Changing a nanobody against a Bacillales dextranase

The target is a dextranase from Bacillales, possibly a single domain of it: MFSKQISVKFEAWVRMKNTTPTTARAEIQNYGGSAIYANISNNGVWKYISVSDIMVTNGQIDVGFYVDSPGGTTLHIDDARVTKQ

The starting nanobody, numbered sequentially rather than by an antibody scheme, is: QVQLVESGGGLVQAGDSLTLSCAASGRTSSIQMMGWFRQHPGKEREFVASINRKGTIQYYADSVKGRFTISRDDVKNMVYLQMNSLKPEDTAVYYCAARKEDYDSPDPSAYYYWGQGTQVTVSS

Predicted structure:
């Protein structure tokens, strides 16, 4: 038996508006390495986030978004995907 | 103290490609984000792209996504902007910028260090 390792990329369009959160980020976890956080600024416009060189060692990957805000923050997410590199 | 020097600007035709380079020198160990801004004639500087120190997290304005690619060589302290499928509206002075915080910002005032700029002109 041998382990399978693959390099992947996470990409997504994001737009944050209304209020400024205390924390907003994409979170990449449970892939076999340390958690990766890609911070998201609140500027009211769409932007594209790319996280490259994610080495998956355990056949799985969790991707999510975390927002901690005093209230009224809207985070829009489009075309979120993980692809092999 | 950090110094940023851009190169690679020039005059090209619509549809062409161009690569901008930014060399960082000085006390670069404190820099966590580097990026590119551009300034159209008579306008304020606008965000184009940014990249973290490791080169693994990239941010793009929607106007350039799919055409521009930012990359970084941390050993050489270089940041590159590959610009493909150039359009006349990409004509601007392009500035390299750097900051100590590890998150993107579209606000030029969030960046502490700036280069002198390199002109990119795209003719139709």
């Amino acid at each position: 038996m041998f382990s399978k390792q693959i390099s992947v990329k996470f990409e997504a369009w994001v737009r944050m508006k209304n209020t400024t959160p205390t924390t907003a980020r994409a979170e990449i976890q449970n892939y076999g390495g340390s958690a990766i956080y890609a911070n998201i600024s609140n500027n009211g416009v769409w932007k594209y986030i790319s996280v490259s060189d994610i080495m998956v060692t355990n056949g799985q990957i969790d991707v999510g978004f975390y927002v901690d805000s005093p209230g009224g923050t809207t985070l829009h997410i489009d075309d979120a995907r993980v692809t092999k590199q | 103290q950090v110094q940023l020097v851009e190169s690679g600007g020039g005059l090209v035709q619509a549809g062409d490609s161009l690569t901008l380079s930014c060399a960082a020198s000085g006390r670069t160990s404190s820099i966590q984000m580097m990026g590119w801004f551009r300034q159209h004639p008579g306008k304020e500087r606008e965000f184009v792209a940014s990249i973290n120190r490791k080169g693994t997290i990239q941010y793009y304005a929607d106007s350039v996504k799919g055409r521009f690619t930012i990359s970084r060589d941390d050993v050489k302290n270089m940041v590159y902007l590959q610009m493909n499928s150039l359009k006349p509206e990409d004509t601007a002075v392009y500035y390299c910028a750097a900051r100590k915080e590890d998150y993107d910002s579209p606000d030029p005032s969030a960046y502490y260090y700036w280069g002198q700029g390199t002109q990119v002109t795209v003719s139709s």

All structures and outcomes here are computed rather than measured, with each effect resting on how a model rates the predicted interface.

1. We begin with Q58M, in the binder's CDR2 loop, and predicted binding is sharply reduced. In the parent sequence, meaning the best design so far, Gln58 pairs backbone to backbone with target Ser50, and its side chain hydrogen-bonds to Ser50 and Ser52. Methionine cannot replace those side-chain bonds, which may matter in this sequence, but the model finds no reliable placement for us to inspect.

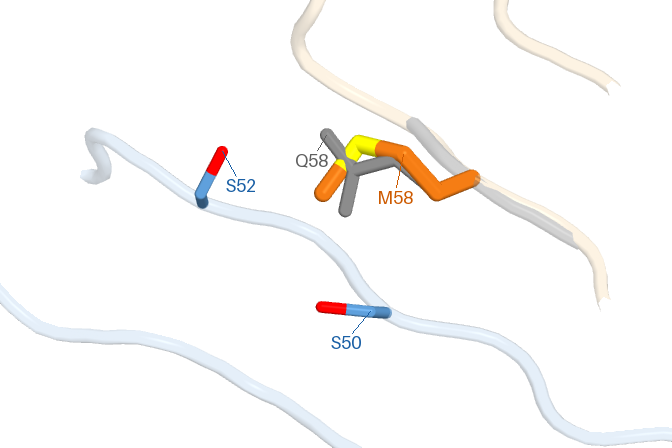
Q58M overlaid on the parent pose near Ser50 and Ser52, with the old side chain gray, the new one orange and target residues blue. Only one of the repeated predictions is pictured each time, with dashes for its possible hydrogen bonds; the description keeps to bonds found in a majority of the models.

2. D104N+S105T, in CDR3, is predicted to be strongly deleterious. Binder Asp104 forms a salt bridge with target Lys47 and hydrogen-bonds to Ser41, which binder Ser105 only grazes. Asparagine keeps the shape of aspartate without the charge. That could explain why the pose becomes uncertain, although we cannot separate the two changes.

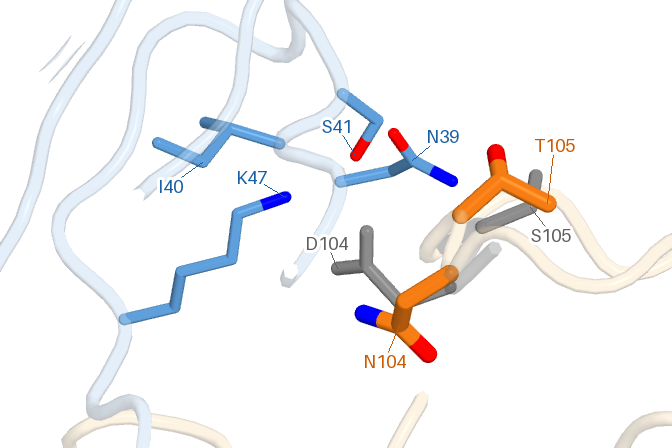
D104N+S105T on the parent pose, with target Asn39, Ser41 and Lys47.

3. With I57A, predicted binding falls steeply. Ile57, in CDR2, rests against target Ala38 and Val51, a small hydrophobic patch. Alanine is probably too short to cover it, and the variant has no convincing bound arrangement.

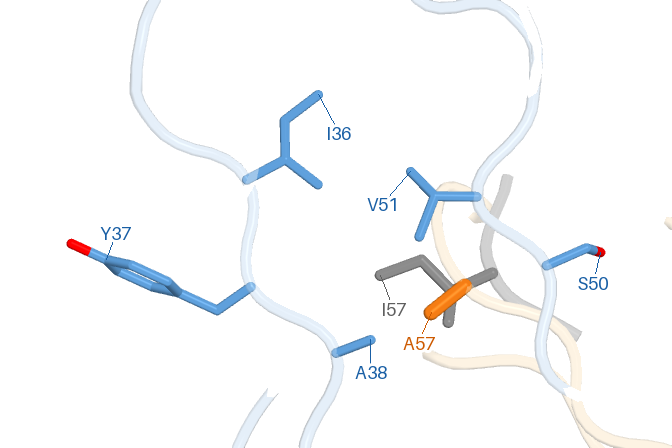
I57A beside target Ile36, Ala38 and Val51.

4. Next is E101V, which is predicted to be highly deleterious. Glu101 lies in CDR3 and has no lasting contact with the target, so the contacts do not explain why the model loses the pose. A branched, nonpolar residue might alter the loop's shape, but that is conjecture.

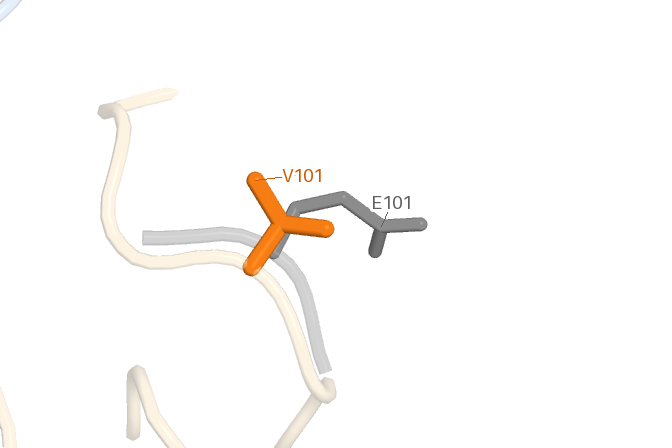
E101V on the parent pose, with no target residue near enough to draw.

5. D104Y greatly reduces predicted binding. This time binder Asp104 changes alone, and no trustworthy complex emerges. Tyrosine can hydrogen-bond, but it is bulky and uncharged, so it seems a poor substitute for a compact carboxylate between target Ser41 and Lys47.

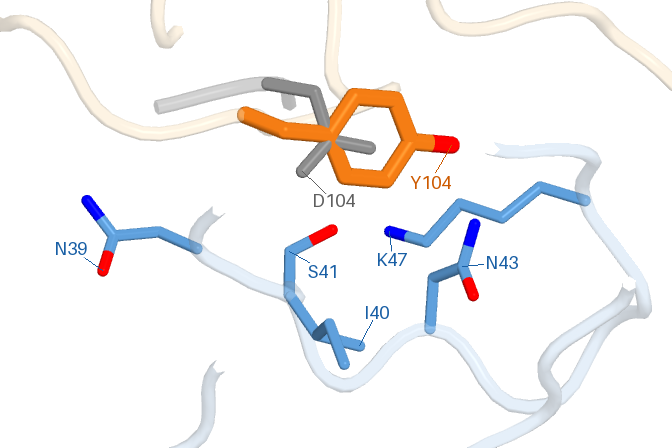
D104Y superimposed on the parent, near target Ser41, Asn43 and Lys47.

6. For S105L, the predicted effect is severely deleterious. Binder Ser105 merely brushes target Ser41, so there is little direct contact to lose. The pose nevertheless becomes unreliable, perhaps because a larger side chain disturbs the loop right beside Asp104.

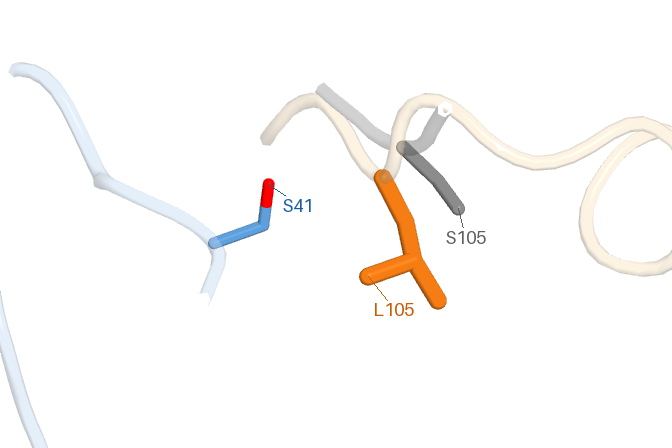
S105L on the parent pose, next to target Ser41.

7. D104R leaves predicted binding much reduced, with no dependable pose. Arginine would put a positive charge where the binder's aspartate pairs with target Lys47. Asparagine, tyrosine and arginine differ widely, yet all lack the negative charge, which suggests that the salt bridge matters.

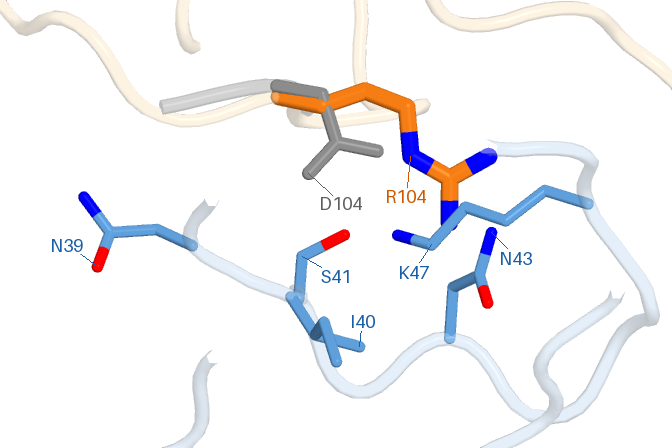
D104R overlaid on the parent, among target Asn39, Ser41 and Lys47.

8. Back in CDR2, Q58G+Y59H is predicted to be strongly deleterious. Binder Tyr59 hydrogen-bonds to the backbone of target Asn39 and lies against Asn39 and Ile49. Histidine has less reach, while glycine removes the side chain facing target Ser50 and may loosen the strand. Either could be why the model cannot place this variant.

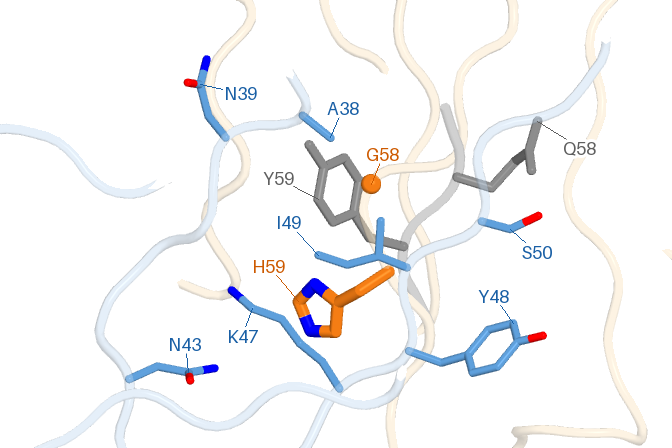
Q58G+Y59H on the parent pose, with target Asn39, Ile49 and Ser50.

9. Predicted binding drops a long way with T56I+I57V. Binder Thr56 pairs with target Ser52 through the backbone, which isoleucine could in principle do too. Valine shortens the side chain on target Ala38 and Val51, echoing I57A, but with paired changes and an uncertain pose we cannot assign the loss.

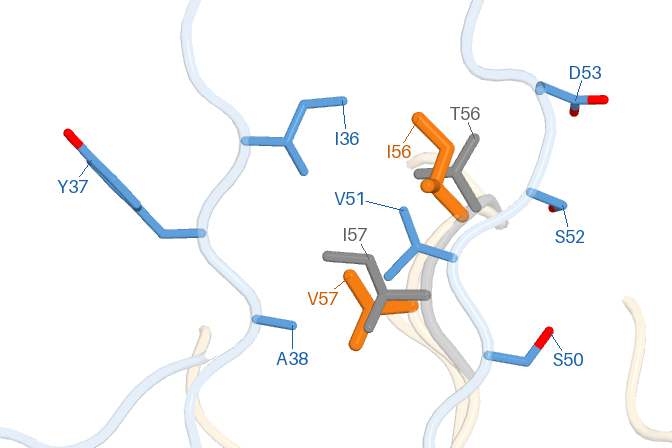
T56I+I57V superimposed on the parent, near target Ile36, Ala38, Val51 and Ser52.

10. T56I+Q58M is predicted to be beneficial, and it becomes the parent sequence. Binder Ile56 keeps the backbone bond to target Ser52 and adds a hydrophobic contact with Ile36. Met58 gives up glutamine's side-chain hydrogen bonds but retains the backbone pairing and packing with target Ser50. Since Q58M alone is strongly deleterious in the model, Ile56 makes the difference when methionine is present, plausibly through added nonpolar packing. Notice that each change has already appeared in a losing variant: context matters.

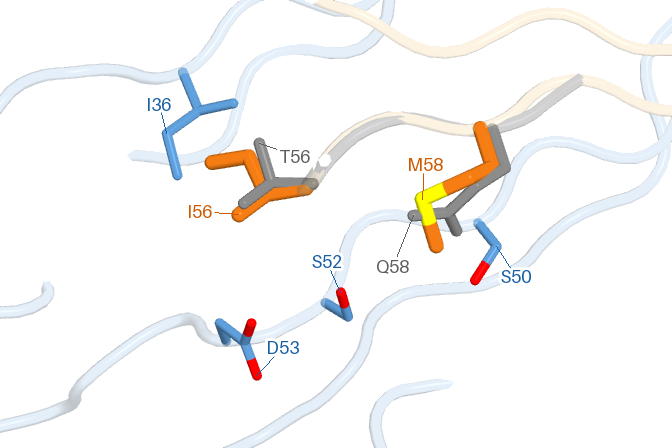
T56I+Q58M with target Ile36, Ser50, Ser52 and Asp53.

11. On this new parent, D107K heavily reduces predicted binding. Asp107, in CDR3, makes no persistent contact with the target, so the contacts offer no explanation for the unsettled pose. The charge reversal may act indirectly, within the binder.

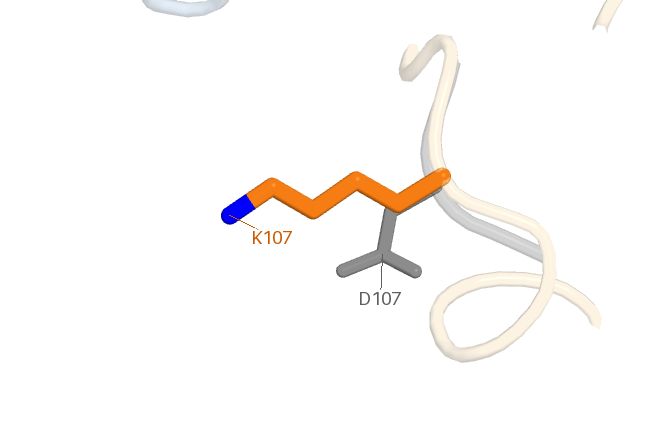
D107K on the parent pose, with no target residue close enough to show.

12. Y59E is predicted to be very deleterious. Here binder Tyr59 changes alone, and the model no longer settles on a complex. Glutamate is shorter and charged, and it probably cannot both cover target Ile49 and reach the backbone of Asn39 as the ring and its hydroxyl do.

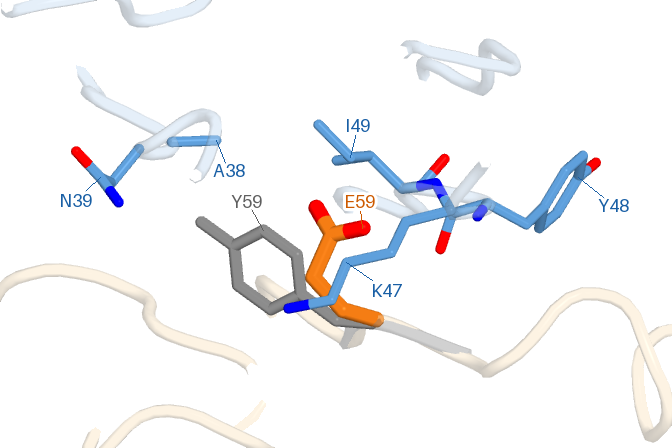
Y59E overlaid on the parent, beside target Asn39, Lys47 and Ile49.

13. S105F brings a large fall in predicted binding. Binder Ser105 only skims target Ser41 and Lys47, yet phenylalanine, like leucine before it, yields no credible pose. We can infer that this position prefers a small residue, whether for room or for loop shape.

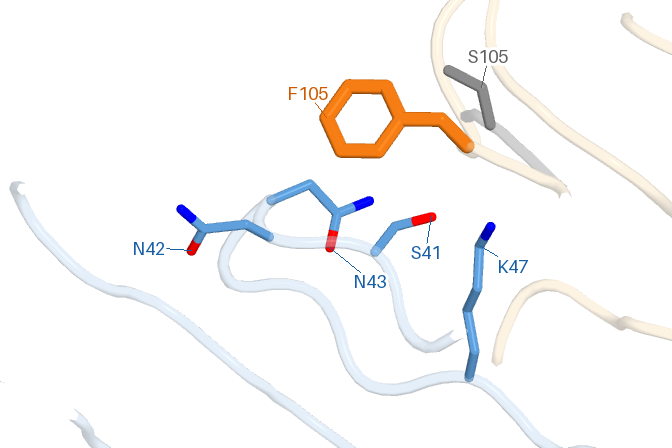
S105F on the parent pose, near target Ser41, Asn43 and Lys47.

14. The pair I56F+Y103R is predicted to be strongly deleterious. Binder Ile56 sits against target Ile36, and Tyr103, in CDR3, against Asn39. Phenylalanine may fit the first site poorly, and arginine trades a flat ring for a flexible cation at the second. No firm pose emerges, and their contributions remain unseparated.

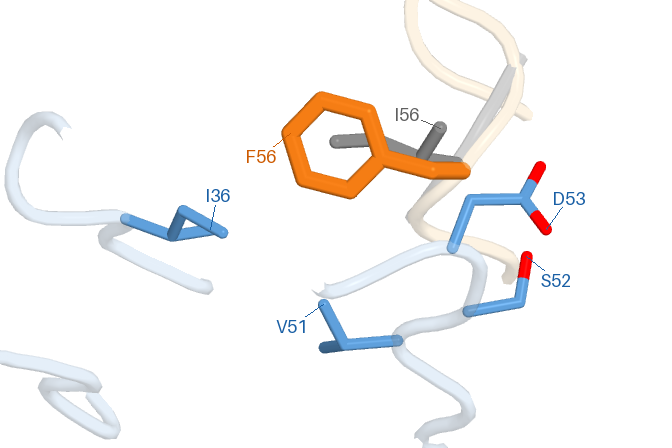
I56F superimposed on the parent, with target Ile36, Val51, Ser52 and Asp53.

15. With Q32N, in CDR1, predicted binding is greatly improved, and this change joins the parent sequence. Neither glutamine nor asparagine here holds a steady contact with the target. Elsewhere, binder Tyr59 gains another hydrogen bond to target Asn39, while Asp104 loses a backbone-mediated bond to Ser41. The shorter side chain may let the loops settle differently, but the contacts do not fully explain so large a gain.

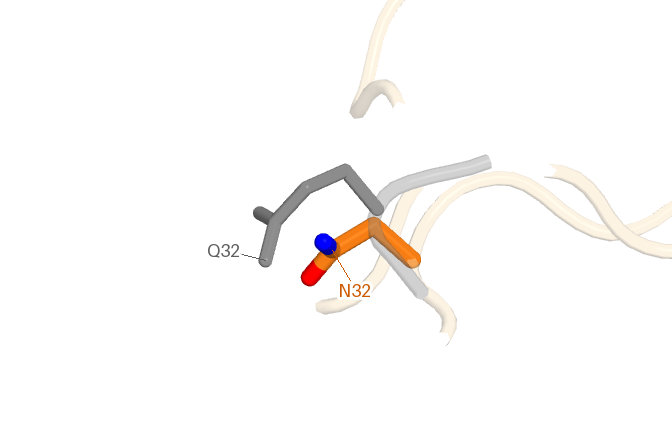
Q32N, with no target residue within drawing range.

16. For Y59H+P106W, predicted binding is drastically reduced. Binder Tyr59 now bonds to both the backbone and side chain of target Asn39 and leans on Lys47 and Ile49, while Pro106 rests on Ser41. Histidine may fall short of those partners, and tryptophan replaces a loop-stiffening residue with a bulky one. Either could account for the doubtful pose.

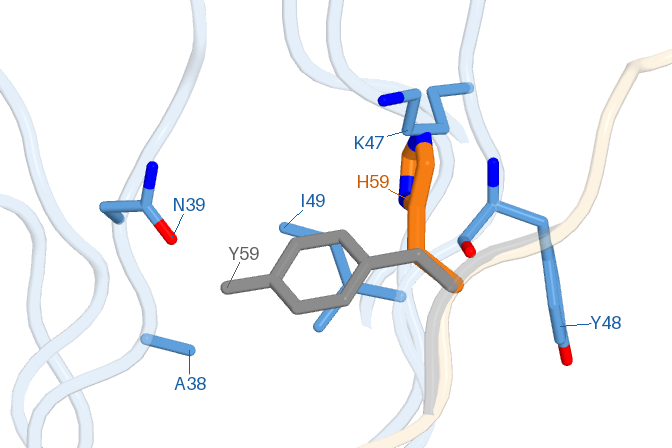
Y59H on the parent pose, beside target Asn39, Lys47 and Ile49.

17. I56K+M58Q is predicted to be strongly deleterious, and here we have a pose to examine. Binder Gln58 recovers its hydrogen bonds to target Ser50 and Ser52. Lys56 keeps the backbone pairing with Ser52 and bonds to the backbone of Asp53, where isoleucine packs in the parent. Farther away, binder Phe47 loses contact with target Lys47, and Tyr59 and Asp104 each lose a bond to target Asn39. The local polar gains apparently cannot offset those losses, though neither change can be singled out.

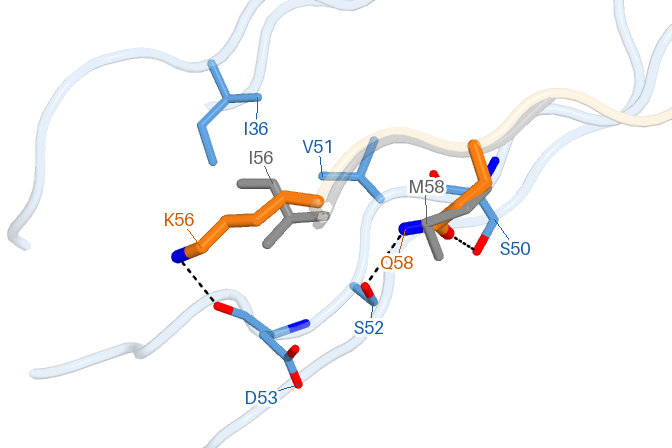
I56K+M58Q with target Ile36, Ser50, Ser52 and Asp53.

18. M58T+Y59V sharply reduces predicted binding. Both new binder side chains are short and branched. Threonine may cover target Ser50 less well, and valine has neither the ring for Lys47 and Ile49 nor the hydroxyl for Asn39. The unreliable pose fits the other Tyr59 replacements, though the changes are again entangled.

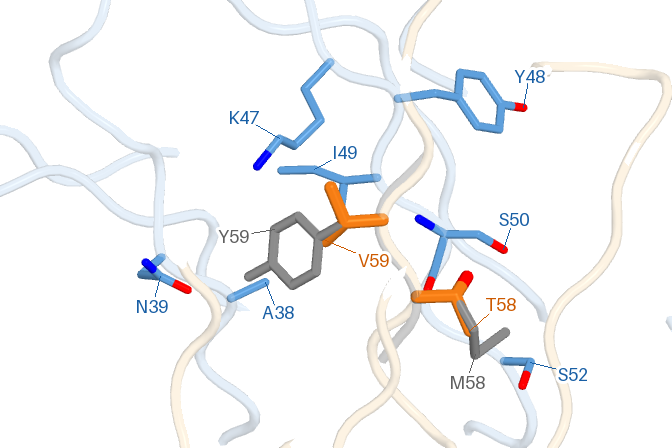
M58T+Y59V overlaid on the parent, near target Asn39, Lys47, Ile49 and Ser50.

The best design overall is variant 15, carrying Q32N+T56I+Q58M. Its interface is confidently modelled, and its predicted binding is much improved over the start: QVQLVESGGGLVQAGDSLTLSCAASGRTSSINMMGWFRQHPGKEREFVASINRKGIIMYYADSVKGRFTISRDDVKNMVYLQMNSLKPEDTAVYYCAARKEDYDSPDPSAYYYWGQGTQVTVSS

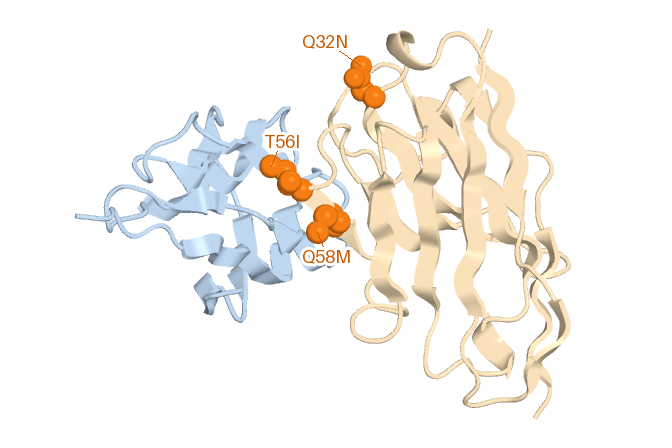
The final complex, with the target pale blue, the binder pale orange and the side chains that differ from the start as orange spheres.

So what does this target want? The predictions favor a binder strand that pairs with its edge, with the backbones of binder Ile56, Met58 and Tyr60 bonding to target Ser52, Ser50 and Tyr48. Along that strand they favor isoleucine at 56 together with methionine at 58, a full-sized isoleucine at 57 over target Ile36, Ala38 and Val51, and tyrosine at 59, reaching target Asn39 while covering Lys47 and Ile49.

In CDR3, they favor a negative charge at 104 opposite target Lys47 and a small serine at 105, with binder Tyr103 and Pro106 resting on target Asn39 and Ser41. Binder framework residues complete the modelled interface, Phe47 on target Lys47, and Asp62 and Lys65 on Trp13, although none is varied here. Away from the contacts, asparagine is favored at binder position 32.

The predictions argue against shrinking binder Ile57, replacing Tyr59, removing the charge of Asp104 or enlarging Ser105. They also caution against trading packing for local hydrogen bonds, and against assuming that binder residues such as Glu101 and Asp107 are free to change because they lack steady contact with the target.